Student: The target is a bacterial cupin domain-containing protein: METLVLITATADPTAPGSSAPTADEERPAGALGSWLPEPGTRTGRFEGASYGSAVSCFVVDALPGTGPGLHEHPYSETFVVQAGRARFEVDGLRIDGLPGDVVVVAPETPHRFTALGAAALQMVCIHAAARMETTWLDGS

The starting design is a 76-residue minibinder: MSKKLTVESLREDFAELGEDSEDKGYSMSESKKLVAKWLEEQRKKVEGEKDEELKPALLEALEEIKDNFEFMMGFQ

In silico complex, binder last:
Amino acid sequence: METLVLITATADPTAPGSSAPTADEERPAGALGSWLPEPGTRTGRFEGASYGSAVSCFVVDALPGTGPGLHEHPYSETFVVQAGRARFEVDGLRIDGLPGDVVVVAPETPHRFTALGAAALQMVCIHAAARMETTWLDGS
Amino acid sequence: MSKKLTVESLREDFAELGEDSEDKGYSMSESKKLVAKWLEEQRKKVEGEKDEELKPALLEALEEIKDNFEFMMGFQ
């Protein structure tokens, strides 16, 4: 069992993540998408089950005007806003998240968000489970 | 006077469309239709752009907006 797992911010699955001693490697910030398997995608996805982690996350980089539809999870979700502005709708309540804010959504609570303003939304969405589980909800 | 198209103006226009859609409570289906129409309208404007260096950047910006919107709509 490995004591440490490094998942690099690059999209290259063959990049050295070796256990051999090496010089320091410079790494881009994960929020800008090297978790992604394809060039051109902006938001990264990490499911902890494959890596021995009890949590999963999205590292969001969303252009203003974008956001997911209404949904819920059987576990809590914690949002850490790092840049931009998010309008959350949580169980019908609308609130804005600004850089530095933390928003917690309880299990089985309908929610969504929209990136607002002029700057891209950069936000970490932490799922309290090793595998992501999402129920998409119909609008009426 | 005509408004100059820029990458920034395209992003600002799209951001405004998204905010208006959110304020009006549009469904996901309605939002997809509005975005598709907006993209078509902007593509026509960009095709009329005479600045040969600017046009590729505008087309790339539109494609990035489309891809990000579609990704976020399927975001889990």

How does it sit?

Tutor: Binder helix 3 lies across the target's Arg42, Thr43 and Leu63, with the tail reaching Phe58. Helix 1 meets the target's loop from Pro64 to Thr66 and points acidic side chains at its Arg87 and Arg94. Every structure and outcome we discuss is a computational prediction, not a measurement.

Student: Each round alters the binder, starting from the best design so far. Glu22 pairs with target Arg94 and touches Arg87, close to Glu89. Does Glu22Ser improve binding?

Tutor: Yes, a predicted improvement, so it stays. Ser22 hydrogen-bonds to target Glu89, touches Thr114 and reaches Arg94 through its backbone. Removing the repulsion between two acids probably helps.

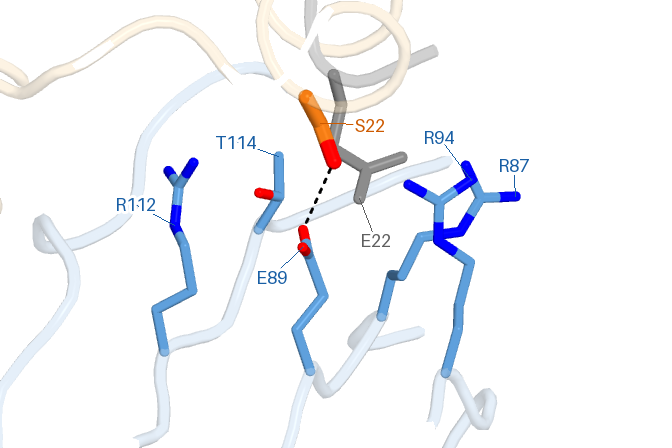
Glu22Ser near target Arg87, Glu89 and Arg94, with the old side chain gray, the new orange and target residues blue. These views use one predicted model apiece and draw its polar contacts as dashes; a bond that most other predictions lack is treated as absent in the text.

Student: Glu19 forms a salt bridge with target Arg87 and rests against Leu116. Does Glu19Phe compromise recognition?

Tutor: Yes, severely, in the prediction. No reliable binding arrangement emerges. The ring may be too bulky here, and it cannot offer the arginine a negative charge.

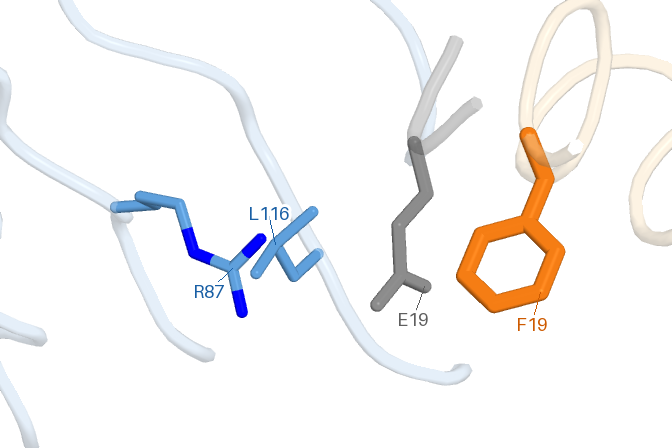
Glu19Phe overlaid on the earlier pose, beside target Arg87 and Leu116.

Student: Would Ala15Met + Glu19Tyr make a weaker binder? Ala15 touches target Pro64, while Glu19 meets Arg87 and Leu116.

Tutor: Yes, far weaker by prediction, with no trustworthy placement. Another ring at 19 could explain it, though the larger Met15 may contribute.

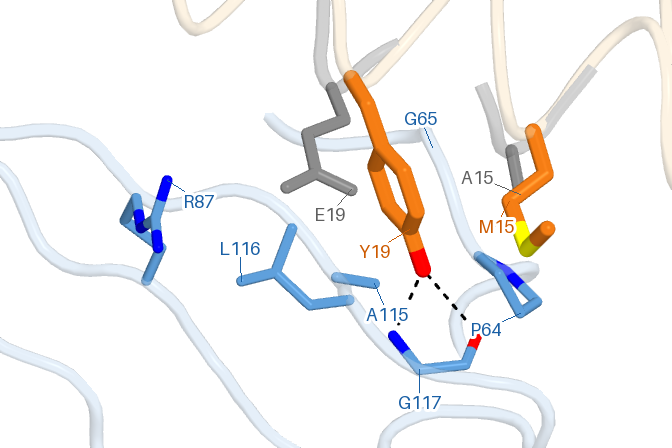
Ala15Met + Glu19Tyr near target Pro64, Arg87 and Leu116.

Student: Met73, in helix 3, only grazes target Gly67, Pro68, Gly69 and Trp136. Is Met73Ala an improvement?

Tutor: Yes, a large predicted one, and it is kept. Alanine grazes the same residues, while binder Tyr26 gains a backbone hydrogen bond to target Arg112. Perhaps the shorter side chain lets the binder settle against the loop.

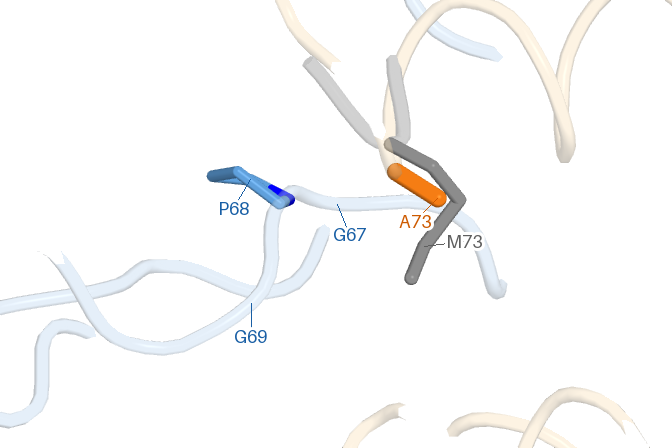
Met73Ala beside target Gly67, Pro68 and Gly69.

Student: Does Glu19Trp + Glu64Asn + Asp67Leu + Gly74Val harm recognition? Glu19 touches target Leu116, and Glu64 meets Arg42 and Leu63. Asp67 and Gly74 skim target Gly40 and Trp136, respectively.

Tutor: Yes, predicted recognition suffers greatly, and the binder's position becomes uncertain. Trp19 is a suspect, given the earlier rings, but the swaps can't be separated.

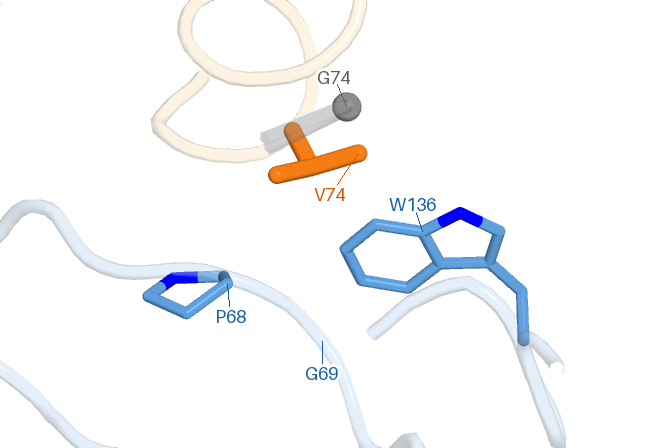
Gly74Val near target Pro68, Gly69 and Trp136.

Student: Ser22 contacts target Arg94 and Thr114, and Ile65 brushes Leu63. I wonder whether Ser22Asp + Ile65Ala weakens binding.

Tutor: Yes, it is modelled as much weaker, without a dependable pose. Aspartate restores negative charge near target Glu89, while trimming Ile65 might loosen the binder's own fold.

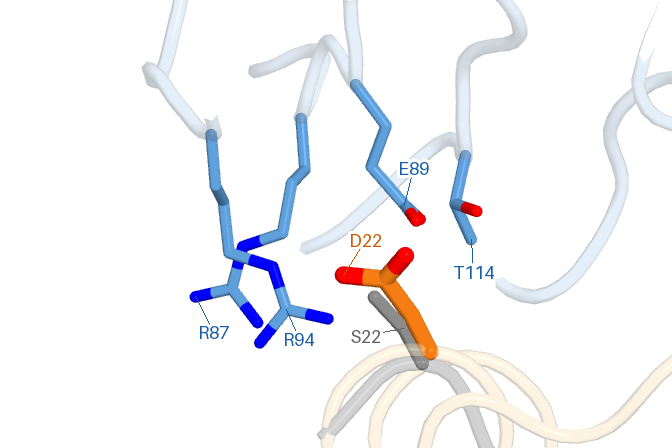
Ser22Asp overlaid on the earlier pose, near target Arg87, Glu89 and Arg94.

Student: Ser27, in the loop after helix 1, skims target Arg112 and Asp138. Phe75 lies against target Phe58, Val60, Pro68 and Phe113. Does Ser27Pro + Phe75Ala bind better?

Tutor: Yes, predicted binding improves, and both carry forward. Pro27 rests on target Asp138, and Ala75 keeps only Phe58. Proline may stiffen the loop, but the contacts don't explain a gain despite so much lost packing.

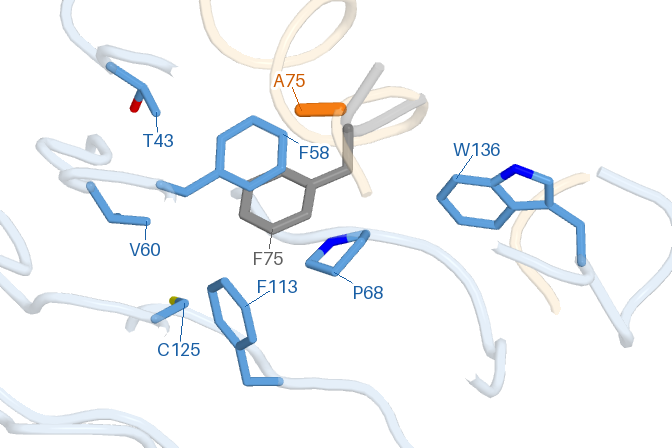
Phe75Ala near target Phe58, Val60, Pro68 and Phe113.

Student: Phe14 sits on target Gly65, and Phe71 on Thr41 and Thr43. Is recognition compromised by Phe14Leu + Phe71Lys?

Tutor: Yes, heavily, as computed. Leu14 shifts to target Leu63, and Lys71 hardly reaches Phe58. Flat rings probably cover these surfaces better, though either loss could be responsible.

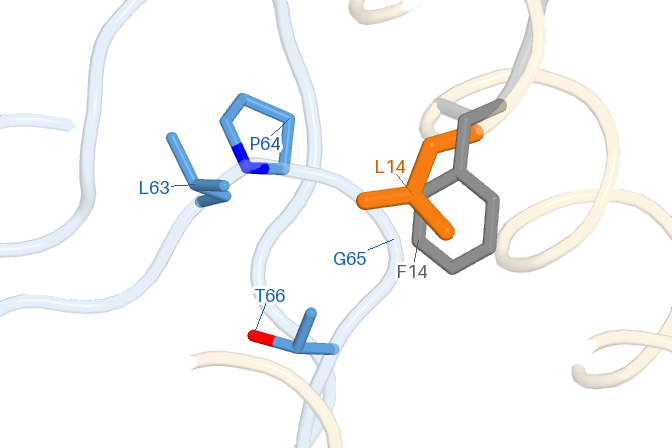
Phe14Leu beside target Leu63, Pro64, Gly65 and Thr66.

Student: Glu64 has a salt bridge to target Arg42 and touches Leu63. Does Glu64Tyr make the binder weaker?

Tutor: Not weaker, just about equivalent in the prediction, so it isn't adopted. Tyr64 lies on target Gly40 and Leu63, and that packing may offset the lost charge pair.

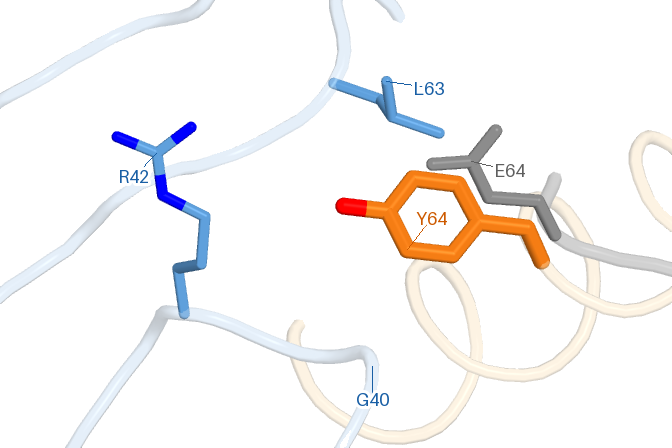
Glu64Tyr near target Gly40, Arg42 and Leu63.

Student: Ser22 still meets target Arg94 and Thr114. Would going back with Ser22Glu improve binding?

Tutor: No, a predicted regression, even though glutamate forms salt bridges with target Arg87 and Arg94. Nearby Glu89 may again penalize an acid, so attractive pairs alone can mislead.

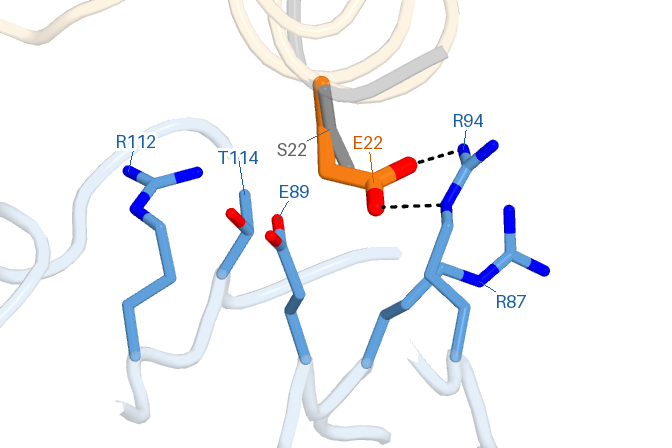
Ser22Glu among target Arg87, Glu89, Arg94 and Thr114.

Student: Ala73 lightly touches target Gly67 through Gly69, and Trp136. Does Ala73Tyr impair recognition?

Tutor: Yes, the computed loss is large. The contacts are unchanged and offer no explanation, but with methionine also trailing alanine, this spot seems to prefer something small.

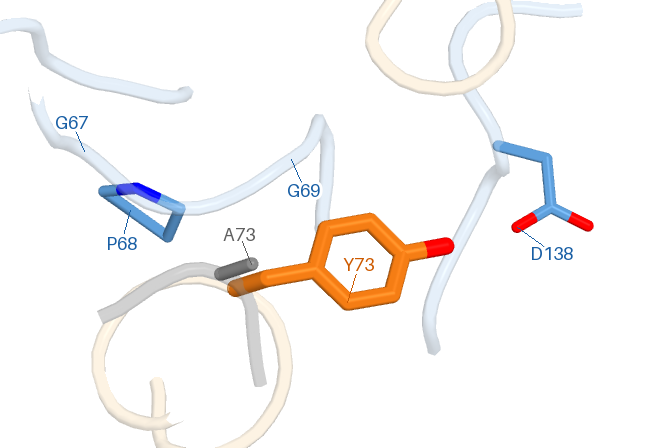
Ala73Tyr beside target Gly67, Pro68 and Gly69.

Student: Asp67 just reaches target Gly40. Is the Asp67Ser variant a weaker binder?

Tutor: No, predicted strength is roughly equal, and Asp67 remains. Serine sits more snugly on target Gly40, and the charge here appears dispensable.

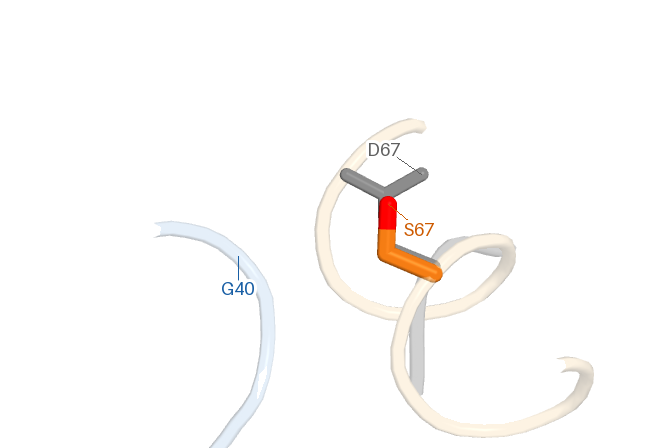
Asp67Ser beside target Gly40.

Student: The last residue, Gln76, touches target Phe58 and Trp136, and its backbone bonds to Thr134. Does Gln76Met improve matters?

Tutor: No, modelled binding is neither better nor worse, so Gln76 stays. Methionine trades target Trp136 for Val60, Pro68, His71 and Phe113. As with position 75, filling this largely nonpolar patch seems unnecessary.

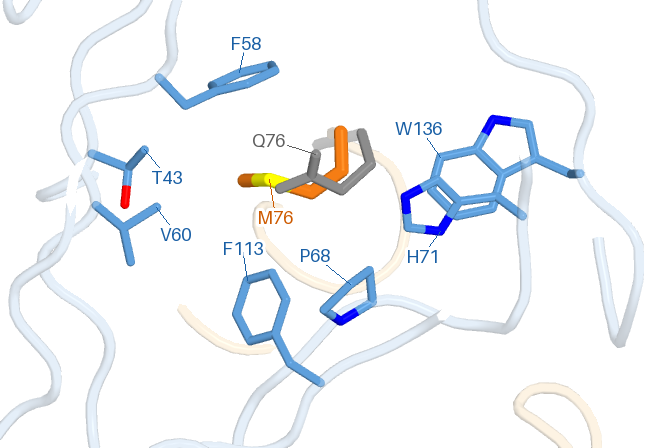
Gln76Met near target Phe58, Val60, Pro68, His71 and Phe113.

Student: Does Ser31Gln + Glu47Ala + Glu64Tyr + Asn68Asp compromise recognition? Ser31 and Glu47, in helix 2, have no lasting target contact. Glu64 and Asn68 both meet target Arg42 and Leu63.

Tutor: No, predicted recognition improves, and all four are kept. Gln31 hydrogen-bonds to target Arg112, and Asp68 to Thr41 and the backbones of Gly40 and Leu63. Tyr64 covers target Gly40 and Leu63, while Ala47 stays clear. Since Tyr64 alone made little difference, the new hydrogen bonds are plausible contributors, but no single swap can take credit.

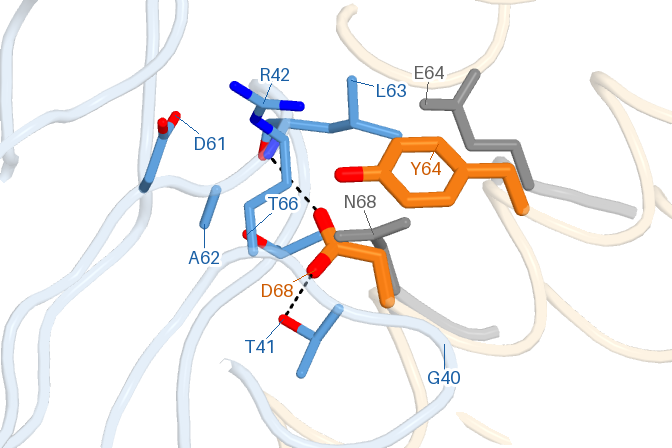
Asn68Asp + Glu64Tyr near target Gly40, Thr41, Arg42 and Leu63.

Student: Would Lys3Pro + Arg11Tyr + Tyr26Ala + Asp67Ser weaken binding? Lys3 has no regular partner. Arg11 touches target Leu63, Tyr26 bonds through its backbone to Arg112, and Asp67 rests on Gly40.

Tutor: It is predicted to be about equivalent, and the set is left behind. Pro3 finds no partner, Tyr11 and Ala26 preserve the old contacts, and Ser67 adds a hydrogen bond to target Gly40. A backbone bond, like that at 26, needn't depend on the side chain.

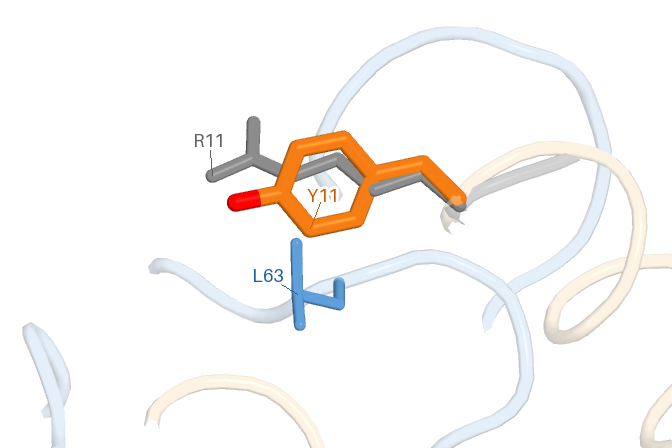
Arg11Tyr beside target Leu63.

Student: Met28 lies on target Pro68 and Gly69, and Phe69 skims Gly65 and Thr66. Is Met28Tyr + Phe69Leu an improvement?

Tutor: No, a large predicted regression. Tyr28 adds target Asp138 and Leu69 settles on Thr66, but binder Tyr26 loses its bond to target Arg112, and Ser22 leaves Thr114. Either swap might be displacing that stretch of the binder.

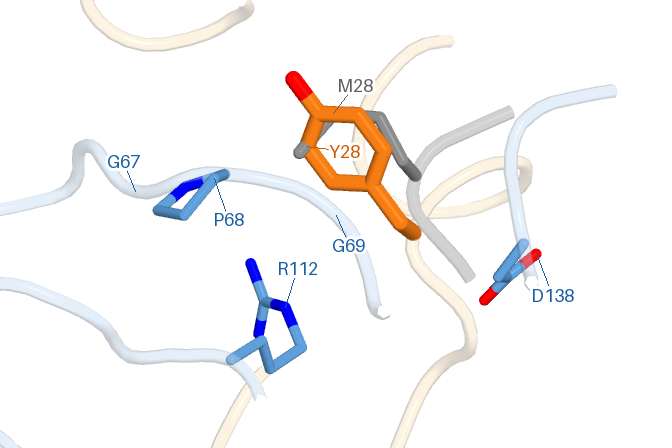
Met28Tyr near target Pro68, Gly69, Arg112 and Asp138.

Student: Phe14 now covers target Pro64, Gly65 and Thr66. Does Phe14Trp hurt recognition?

Tutor: Yes, sharply, according to the prediction. Tryptophan retains target Gly65 and Thr66 and even hydrogen-bonds to the backbone of Pro64. The larger ring may fit this loop less well.

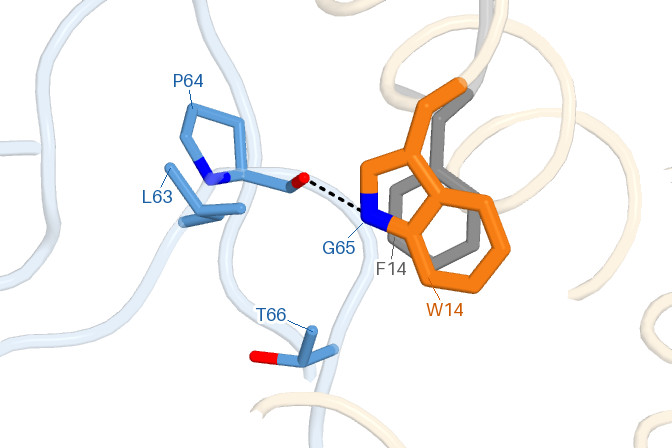
Phe14Trp against target Pro64, Gly65 and Thr66.

Student: Does Phe14Trp + Asp23Tyr + Lys32Glu + Tyr64Lys give a weaker binder? Phe14 covers that same loop, Asp23 pairs with target Arg87, and Tyr64 touches Gly40 and Leu63. Lys32 has no stable contact.

Tutor: Yes, far weaker as modelled, with no convincing pose. Trp14 alone could account for a steep fall, and removing the acid at 23 may add to it.

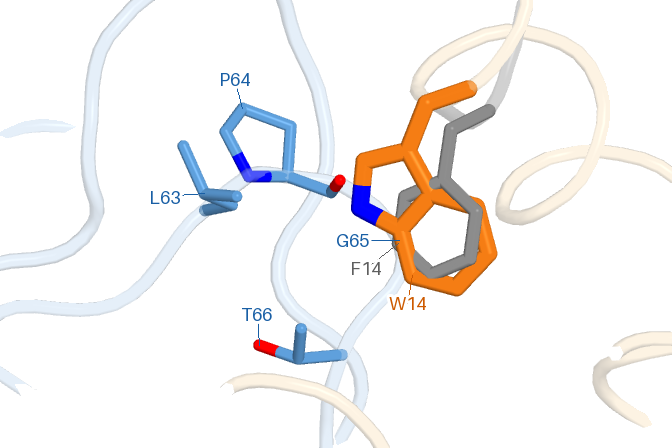
Phe14Trp overlaid on the earlier pose, beside target Pro64, Gly65 and Thr66.

Student: Glu19 touches target Leu116, and Asp23 forms a salt bridge with Arg87. Does Glu19Lys + Asp23Thr improve binding?

Tutor: No, predicted binding falls a long way, and the binder can't be placed reliably. Removing both acids and adding a positive charge probably suits the target's arginines poorly.

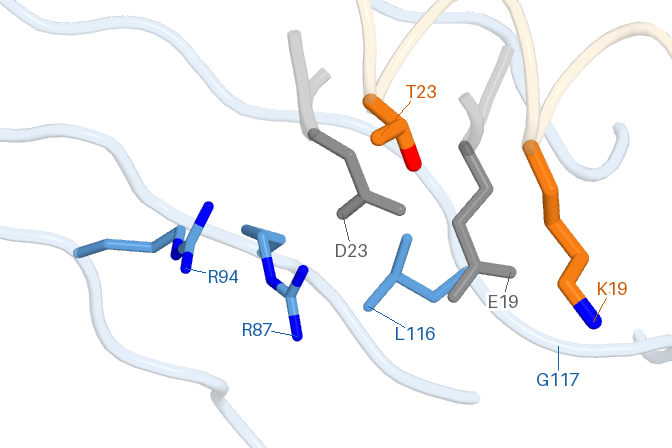
Glu19Lys + Asp23Thr near target Arg87, Arg94 and Leu116.

Student: Which design comes out best overall?

Tutor: The one carrying Glu22Ser + Ser27Pro + Ser31Gln + Glu47Ala + Glu64Tyr + Asn68Asp + Met73Ala + Phe75Ala. Its interface is confidently modelled, and it is predicted to bind far better than the start.

Its sequence is: MSKKLTVESLREDFAELGEDSSDKGYPMSEQKKLVAKWLEEQRKKVAGEKDEELKPALLEALEYIKDDFEFMAGAQ

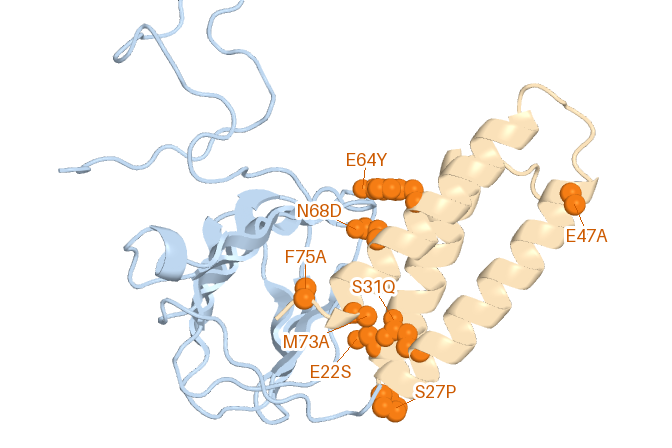
The final complex, with the target pale blue, the binder pale orange and side chains that differ from the start as orange spheres.

Student: So what does this target want from a binder?

Tutor: On helix 1, the predictions favor phenylalanine at 14 against the target's Pro64 to Thr66 loop. They favor acids at 19 and 23 near target Arg87, with a small, neutral serine at 22, where target Glu89 is close.

On helix 3, the favored design spreads nonpolar Phe71 and Met72 over target Thr43, Phe58, Val60 and Phe113, although Met72 is never varied. Position 73 does best with alanine. Binder Asp68 and Gln31 supply hydrogen bonds around target Thr41 and Arg112, but their support comes only from a combined swap. Positions 64, 67 and 76 tolerate some change, and 75 can be small.

The predictions argue against tryptophan at 14, rings at 19, acids at 22, bulk at 73, and stripping negative charge from 19 and 23 together. Extra contacts alone don't promise better predicted binding.